User: The target is a bacterial cupin type-1 domain-containing protein: MAKHDKCVIDPASSPVWEAPDGSRTVSPLIGPDECGANEMVTGLWILRPGHQSEPDIHPDAAEIYYVVSGEGKLLLDDEEYTVKEGMTVYIPQGVVHQTFNTGESDLGYYFIFAPPPGGPPRQEAESWNKIQ

The starting design is a 90-residue minibinder: GESTVASYFGQEGFTPEEEKALRKEVSKLFREAYEEVMAKPELGRAERQAELERKLKKIRALIREFLKQNAGKPFDAEALRAFVLERMKQ

Backbone model:
């Protein structure tokens, strides 16, 4: 087995979890459980058209989104921003955020938390449905 | 053509001004919960995450409850805030 074979990840081989209302999915890619990384967690997050994420805020981590597909709106605190494919977003620790898919196709983020958040991932804590 | 996005808290029919007022109050309530948790130096990272997640889930649920009970009335951000804060003490 190659020393670094867990460092190059094909998302097709990673689990995909879907929120109970079917609005969005998450696929964890890099993190302690996935490949032993302790510096960050990353994954792919998909929000379906006409849906929104929960408003949220994180106590011990900052977030980055890279918009891999689609378009939508992002609230940072009470300020609204348009996001679209190719954009990068920085969400400082302690900033309230929420995403809205205002487009006609999936809105996808490659997300990064740095450092990894405490506690179990949301998909596990909230009993999301494993669909891959 | 931009798609209509479903209301997260059940605030159908809100004017743009009412949407903005709700957004400000949600942000304020969340930030206050965040500050309360971060002010506890005895908590480790896992404990802060768990406590904050519990508070935020309760706040989201209370906002939905308030908007449901007050459906059809003009949005009153001060009333929402009082409703949530009183019930967070429990």

Where do they meet?

Expert: Three binder helices cover a site made mostly of target loops, including Gly50 to Asp60, Asp77 and Asp78, beside strand residues such as Phe100. All structures and binding effects here come from computation, not measurement.

User: Binder Val5, in helix 1, touches target Gln52, Phe100 and Thr102. With Val5→Gly, would the binder hold on more firmly?

Expert: No, about as firmly, by prediction. Glycine only grazes target residues 50 to 52, suggesting that valine's packing adds little. The start remains the reference for comparison.

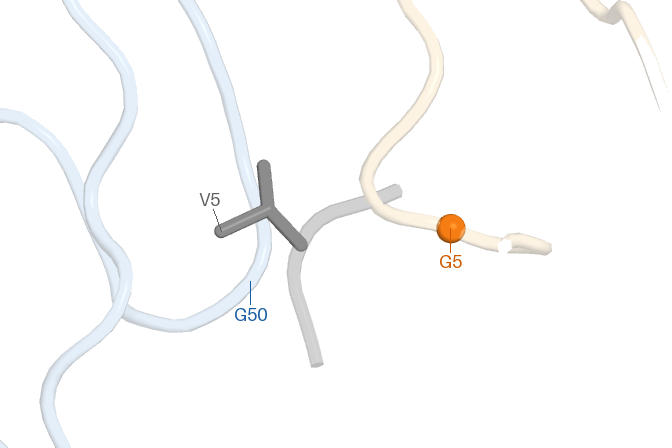
Val5→Gly near target Gly50, with old side chains gray, new ones orange and target residues blue. Throughout, dashed lines are the polar contacts of just the one model drawn; only those that persist from model to model count as bonds in the text.

User: Binder Arg45, in helix 3, touches target Asp60 and hydrogen-bonds to Pro116's backbone. What does Arg45→Thr do?

Expert: It enhances predicted binding and joins the reference. Threonine keeps only the Asp60 contact. Far away, binder Ser3 gains contacts with target residues 50 to 52 while binder Val5 and Ala6 lose some, so the cause is unclear.

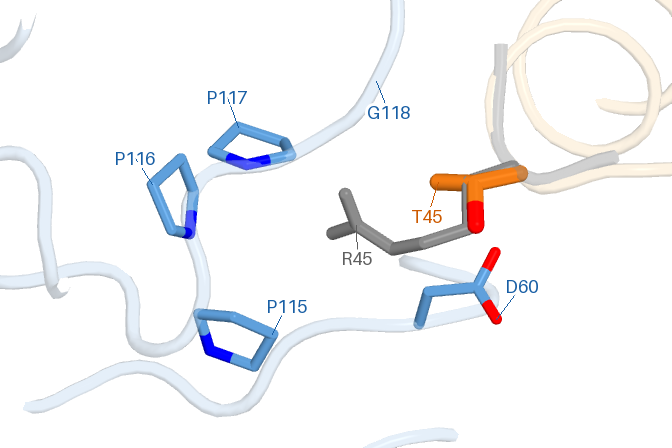
Arg45→Thr beside target Asp60 and Pro116.

User: Binder Arg48, in helix 3, rests on target Pro59 and salt-bridges Asp60. Would you expect Arg48→Leu to help?

Expert: No, it should greatly hinder engagement. Leucine scarcely reaches Pro59 and cannot pair with Asp60, so the charge pair probably matters.

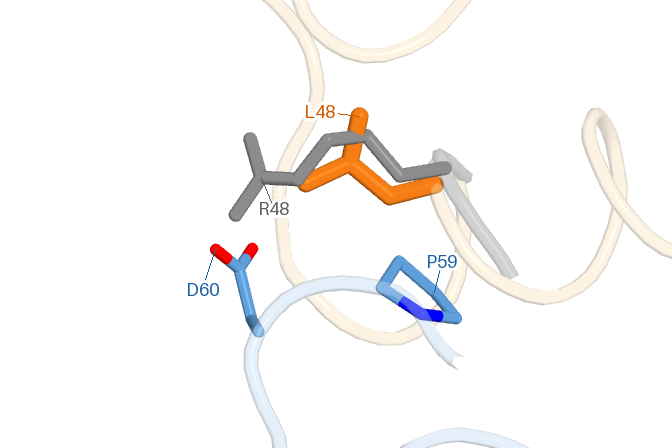
Arg48→Leu beside target Pro59 and Asp60.

User: Binder Tyr8, in helix 1, lies along target Gln52 to Pro55 and hydrogen-bonds to Glu54. Any benefit from Tyr8→Trp?

Expert: None, it's a predicted liability. Tryptophan covers the same stretch but bonds to target Ser53's backbone instead, and neighboring contacts shift. Tyrosine's shape and hydroxyl may suit this polar loop better.

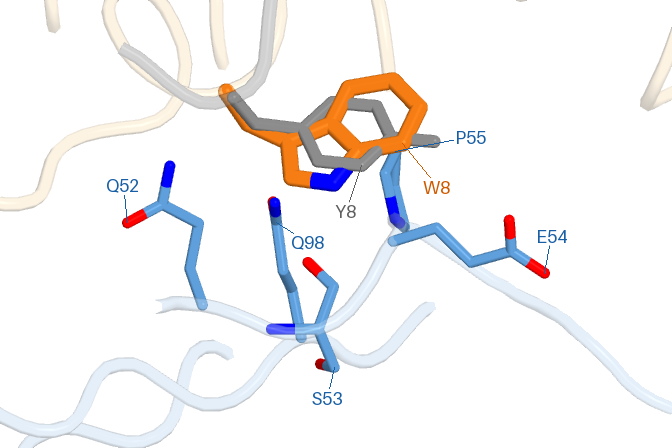
Tyr8→Trp along target Gln52 to Pro55.

User: Binder Ser3, in the N-terminal loop, touches target Gly50 and hydrogen-bonds to His51, Gln52 and Asn101. Predict the consequence of Ser3→Pro.

Expert: Probably stronger engagement, and this mutant becomes the reference. Proline nestles against target Gly50, His51, Gln52, Phe100 and Thr102. Binder Glu2 gains a salt bridge to target Lys73, and binder Thr4 a backbone hydrogen bond to target Gln52. The rigid ring may position the whole loop.

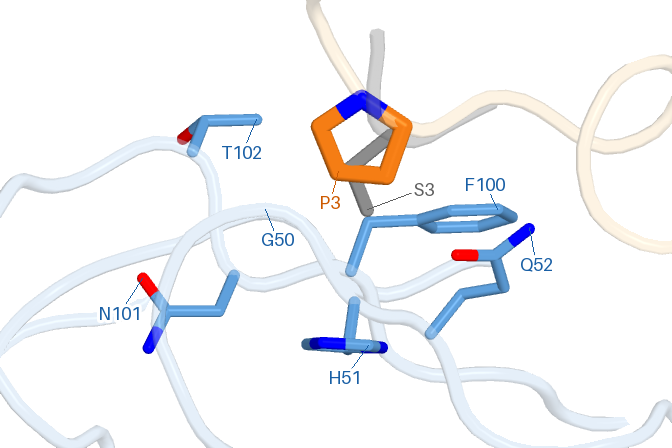
Ser3→Pro among target Gly50, Gln52 and Phe100.

User: Binder Arg23, in helix 2, touches target Leu75 and Asp78 and pairs with Glu80. Would Arg23→Ile give a firmer hold?

Expert: No, the modelled hold is similar. Isoleucine keeps both packing contacts without the salt bridge, which seems dispensable.

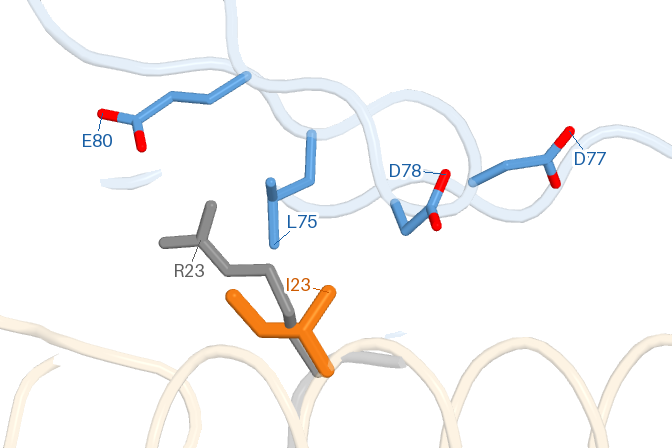
Arg23→Ile near target Leu75, Asp78 and Glu80.

User: What does Arg23→Val do in place of that same arginine?

Expert: It leaves predicted binding essentially unchanged. Valine also reaches target Leu75 and Asp78, again suggesting that packing suffices. The reference keeps arginine.

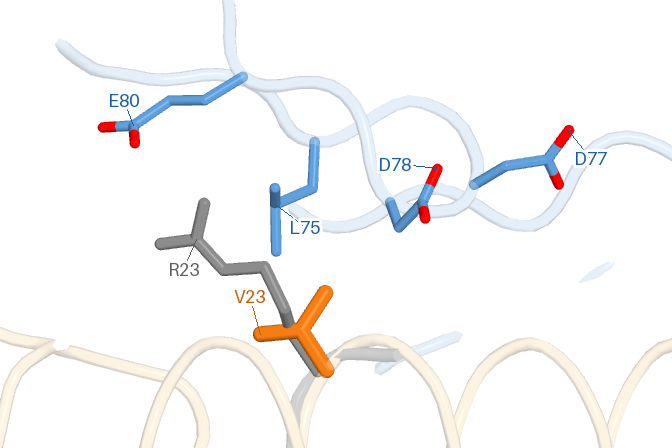
Arg23→Val near target Leu75, Asp78 and Glu80.

User: Binder Gln49, in helix 3, contacts target Pro59 and Gly118. Should Gln49→Asn help?

Expert: No, computed engagement seems unaffected. The shorter amide loses Pro59 but hydrogen-bonds to Gly118's backbone, perhaps an even trade.

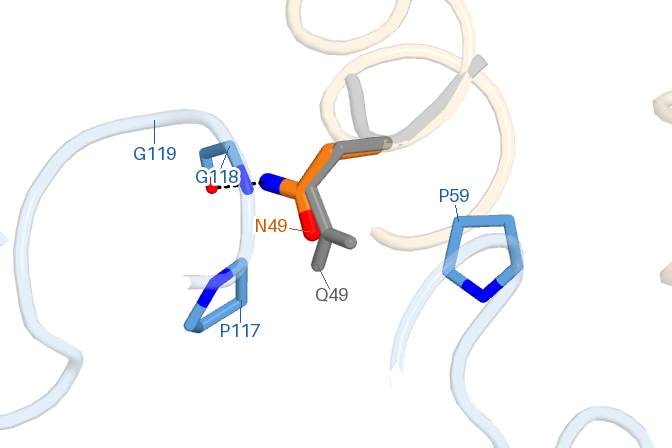
Gln49→Asn near target Pro59 and Gly118.

User: Binder Tyr34, in helix 2, covers target Ile57 to Pro59 and Gly94, and hydrogen-bonds to Gln93. Any benefit from Tyr34→His?

Expert: No predicted benefit, no harm. Histidine keeps the Gln93 bond and most packing, and bonds to target His58's backbone. Either polar ring appears to fit.

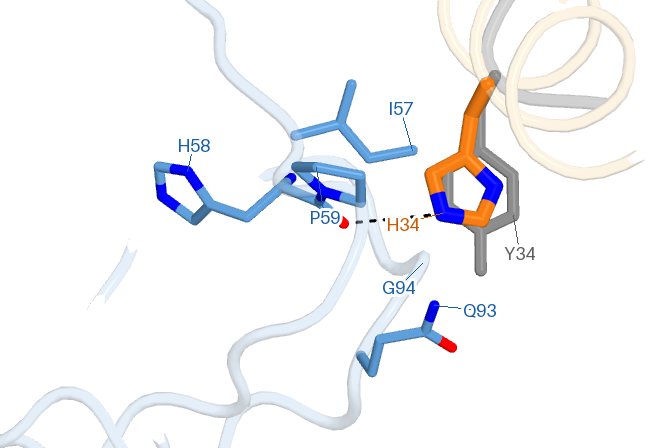
Tyr34→His beside target His58 and Gln93.

User: The backbone of binder loop residue Thr4 bonds to target Gln52. What follows from Thr4→Ile?

Expert: Probably much weaker engagement. Isoleucine settles against target Lys73 and Phe100, while that bond, binder Glu2's salt bridge and some of binder Pro3's packing disappear. A hydrophobic side chain may pull the loop out of place.

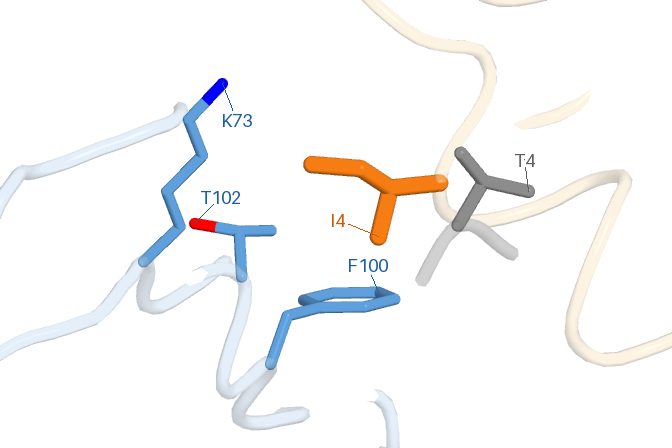
Thr4→Ile near target Lys73 and Phe100.

User: Binder Pro3 touches target Gly50 to Gln52, Phe100 and Thr102. Would Pro3→Phe hold more firmly?

Expert: No, less firmly in the prediction. Phenylalanine gives up target His51 and Gln52 for Asn101 and a backbone bond to Lys73. Binder Glu2's salt bridge and Thr4's bond vanish, suggesting that the loop needs proline's compact shape.

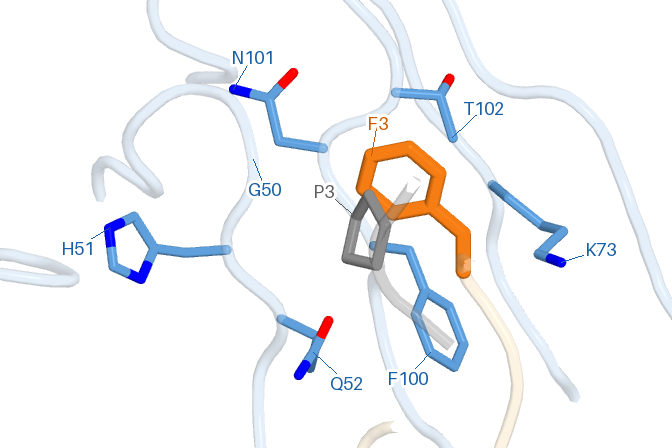
Pro3→Phe near target Lys73, Phe100 and Asn101.

User: Binder Glu2, in that loop, pairs with target Lys73 and touches Thr102. Explain what Glu2→Gln does.

Expert: It severely impairs predicted binding. Glutamine makes no lasting contact, and binder Thr4 and Ser7 lose their bonds to target Gln52. Since the size hardly changes, the negative charge probably anchors the loop.

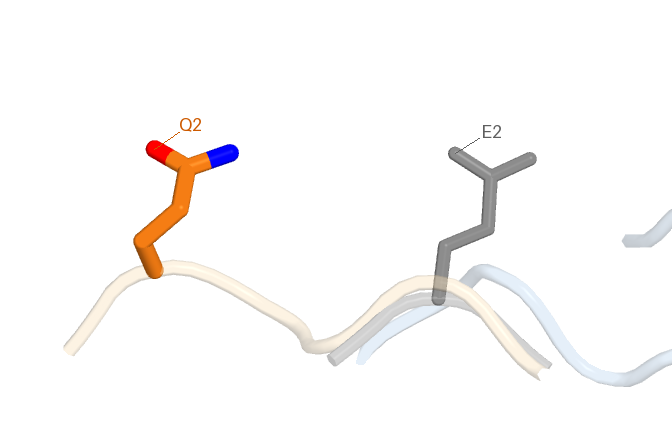
Glu2→Gln, with no target residue close enough to draw.

User: Binder Val5 now touches only target Phe100. Would you expect Val5→Tyr to help?

Expert: No, it should hinder engagement badly. Tyrosine adds contacts with target Leu75 and Gln98, but binder Glu2's salt bridge and Thr4's bond are lost. With glycine tolerated earlier, excess bulk is the likely problem.

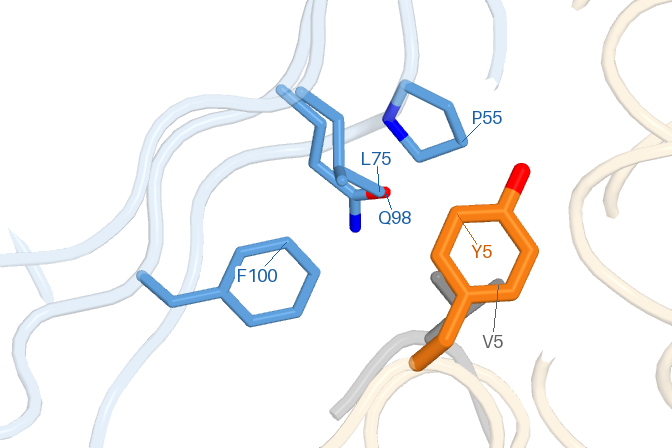
Val5→Tyr among target Leu75, Gln98 and Phe100.

User: Binder Leu56, in helix 3, leans on target Ile57. Any benefit from Leu56→Lys?

Expert: Neither benefit nor harm is predicted. Lysine keeps that contact, bonds to Ile57's backbone and pairs with target Asp56. Binder Arg60 loses its salt bridge to target Glu54, possibly cancelling the gain.

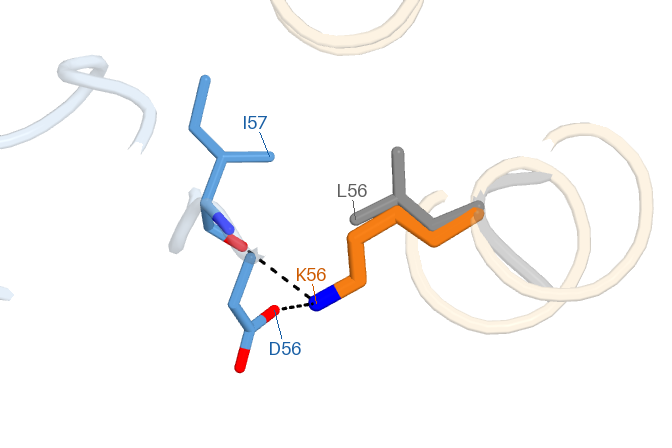
Leu56→Lys beside target Asp56 and Ile57.

User: Binder Glu53, in helix 3, has no consistent target contact. Predict the consequence of Glu53→Trp.

Expert: Probably no change in engagement. Tryptophan reaches target Arg122 and Ala125, while binder Arg60 again loses that salt bridge. The extra packing may only offset the loss.

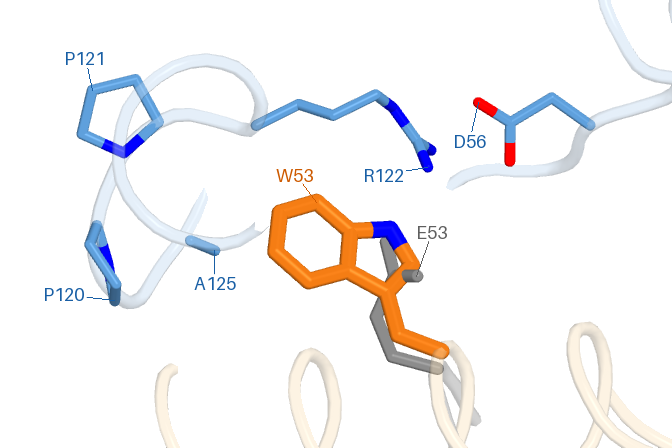
Glu53→Trp near target Arg122 and Ala125.

User: Binder Tyr8 still lines target Gln52 to Pro55 and bonds to Glu54. Would Tyr8→His tighten the hold?

Expert: No, the modelled hold is looser. Histidine loses the Glu54 bond and the target Ser53 contact, and binder Thr4's bond goes too. As with tryptophan, a different ring seems to fit less well.

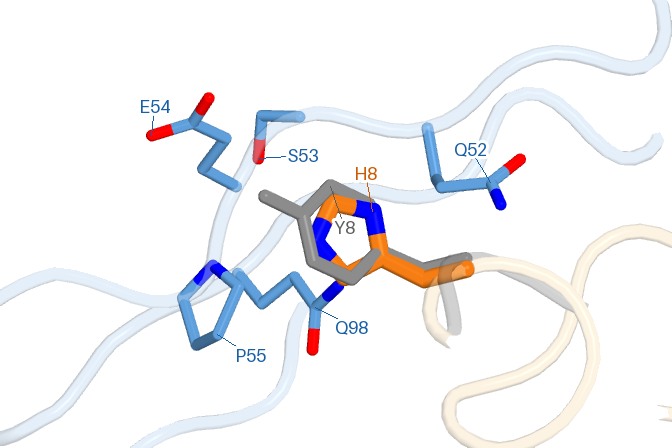
Tyr8→His along target Gln52 to Pro55.

User: Binder Thr45 touches target Asp60. What does Thr45→Gln do?

Expert: It leaves computed binding about the same, so threonine stays. Glutamine touches Asp60 and restores the backbone bond to target Pro116, suggesting that this bond decides little.

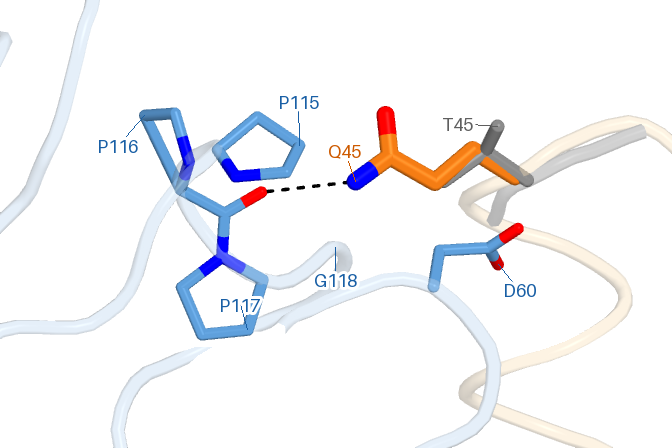
Thr45→Gln beside target Asp60 and Pro116.

User: Binder Pro3 still sits against target Gly50 to Gln52, Phe100 and Thr102. Should Pro3→Tyr help?

Expert: No, it should hinder engagement greatly. Tyrosine makes the same contacts as phenylalanine and likewise costs binder Glu2's salt bridge and Thr4's bond, probably by displacing the loop. The contacts don't explain its larger penalty.

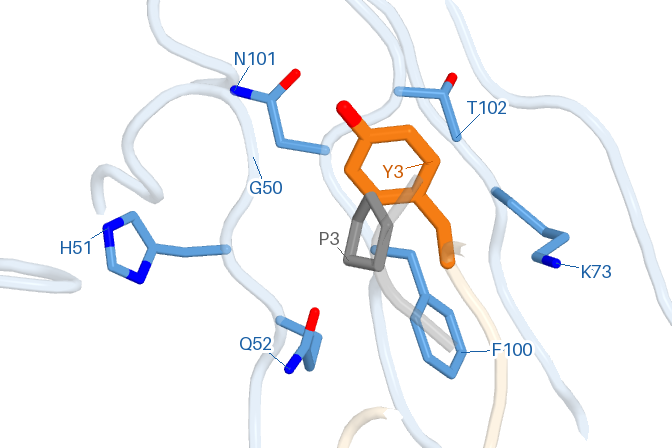
Pro3→Tyr near target Lys73, Phe100 and Asn101.

User: Binder Phe30, in helix 2, presses against target Pro55, Asp56, Ile57 and Val96. Any benefit from Phe30→Leu?

Expert: Yes, a predicted benefit, and the replacement is kept. Leucine retains all but Ile57. Binder Phe9 now reaches target Pro55 and binder Leu52 reaches target His58, although binder Arg60's salt bridge to target Glu54 goes. A smaller hydrophobic residue may let its neighbors settle closer.

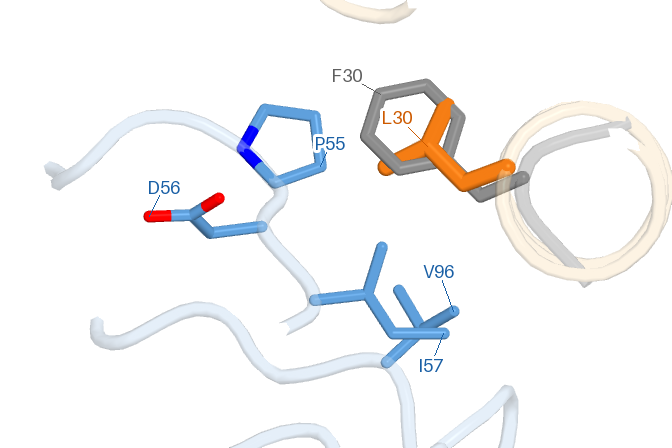
Phe30→Leu among target Pro55, Ile57 and Val96.

User: Which design ranks best overall?

Expert: The mutant with Ser3→Pro + Phe30→Leu + Arg45→Thr, predicted to bind far better than the start, with a confidently modelled interface: GEPTVASYFGQEGFTPEEEKALRKEVSKLLREAYEEVMAKPELGTAERQAELERKLKKIRALIREFLKQNAGKPFDAEALRAFVLERMKQ

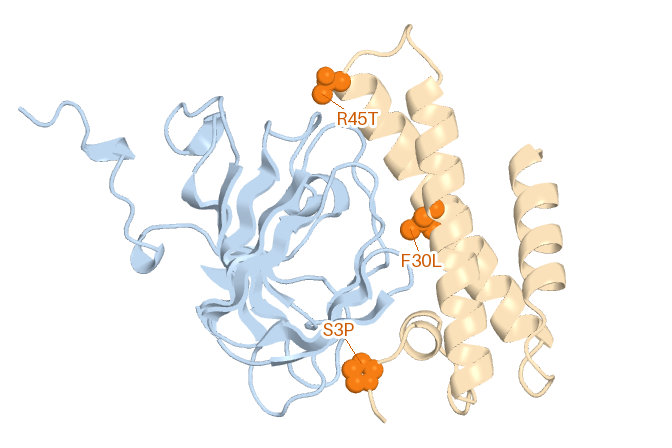
The final complex, target pale blue and binder pale orange, with the replaced side chains as orange spheres.

User: What does this target want from a binder?

Expert: The predictions favor two charged anchors: an acid at binder position 2 for target Lys73, and arginine at 48 for target Asp60. They also favor proline at 3 between target Gln52 and Phe100, tyrosine at 8 along target Gln52 to Pro55, leucine at 30 against target Pro55 and Val96, and a neutral polar residue at 45. Tyrosine or histidine serves at 34, and the replacements tried at binder positions 23, 49, 53 and 56 matter little.

They disfavor neutralizing either anchor, aromatic bulk at binder positions 3 or 5, isoleucine for threonine at 4, and tryptophan or histidine at 8. Added packing appears to be a poor trade whenever it unseats the binder's N-terminal loop.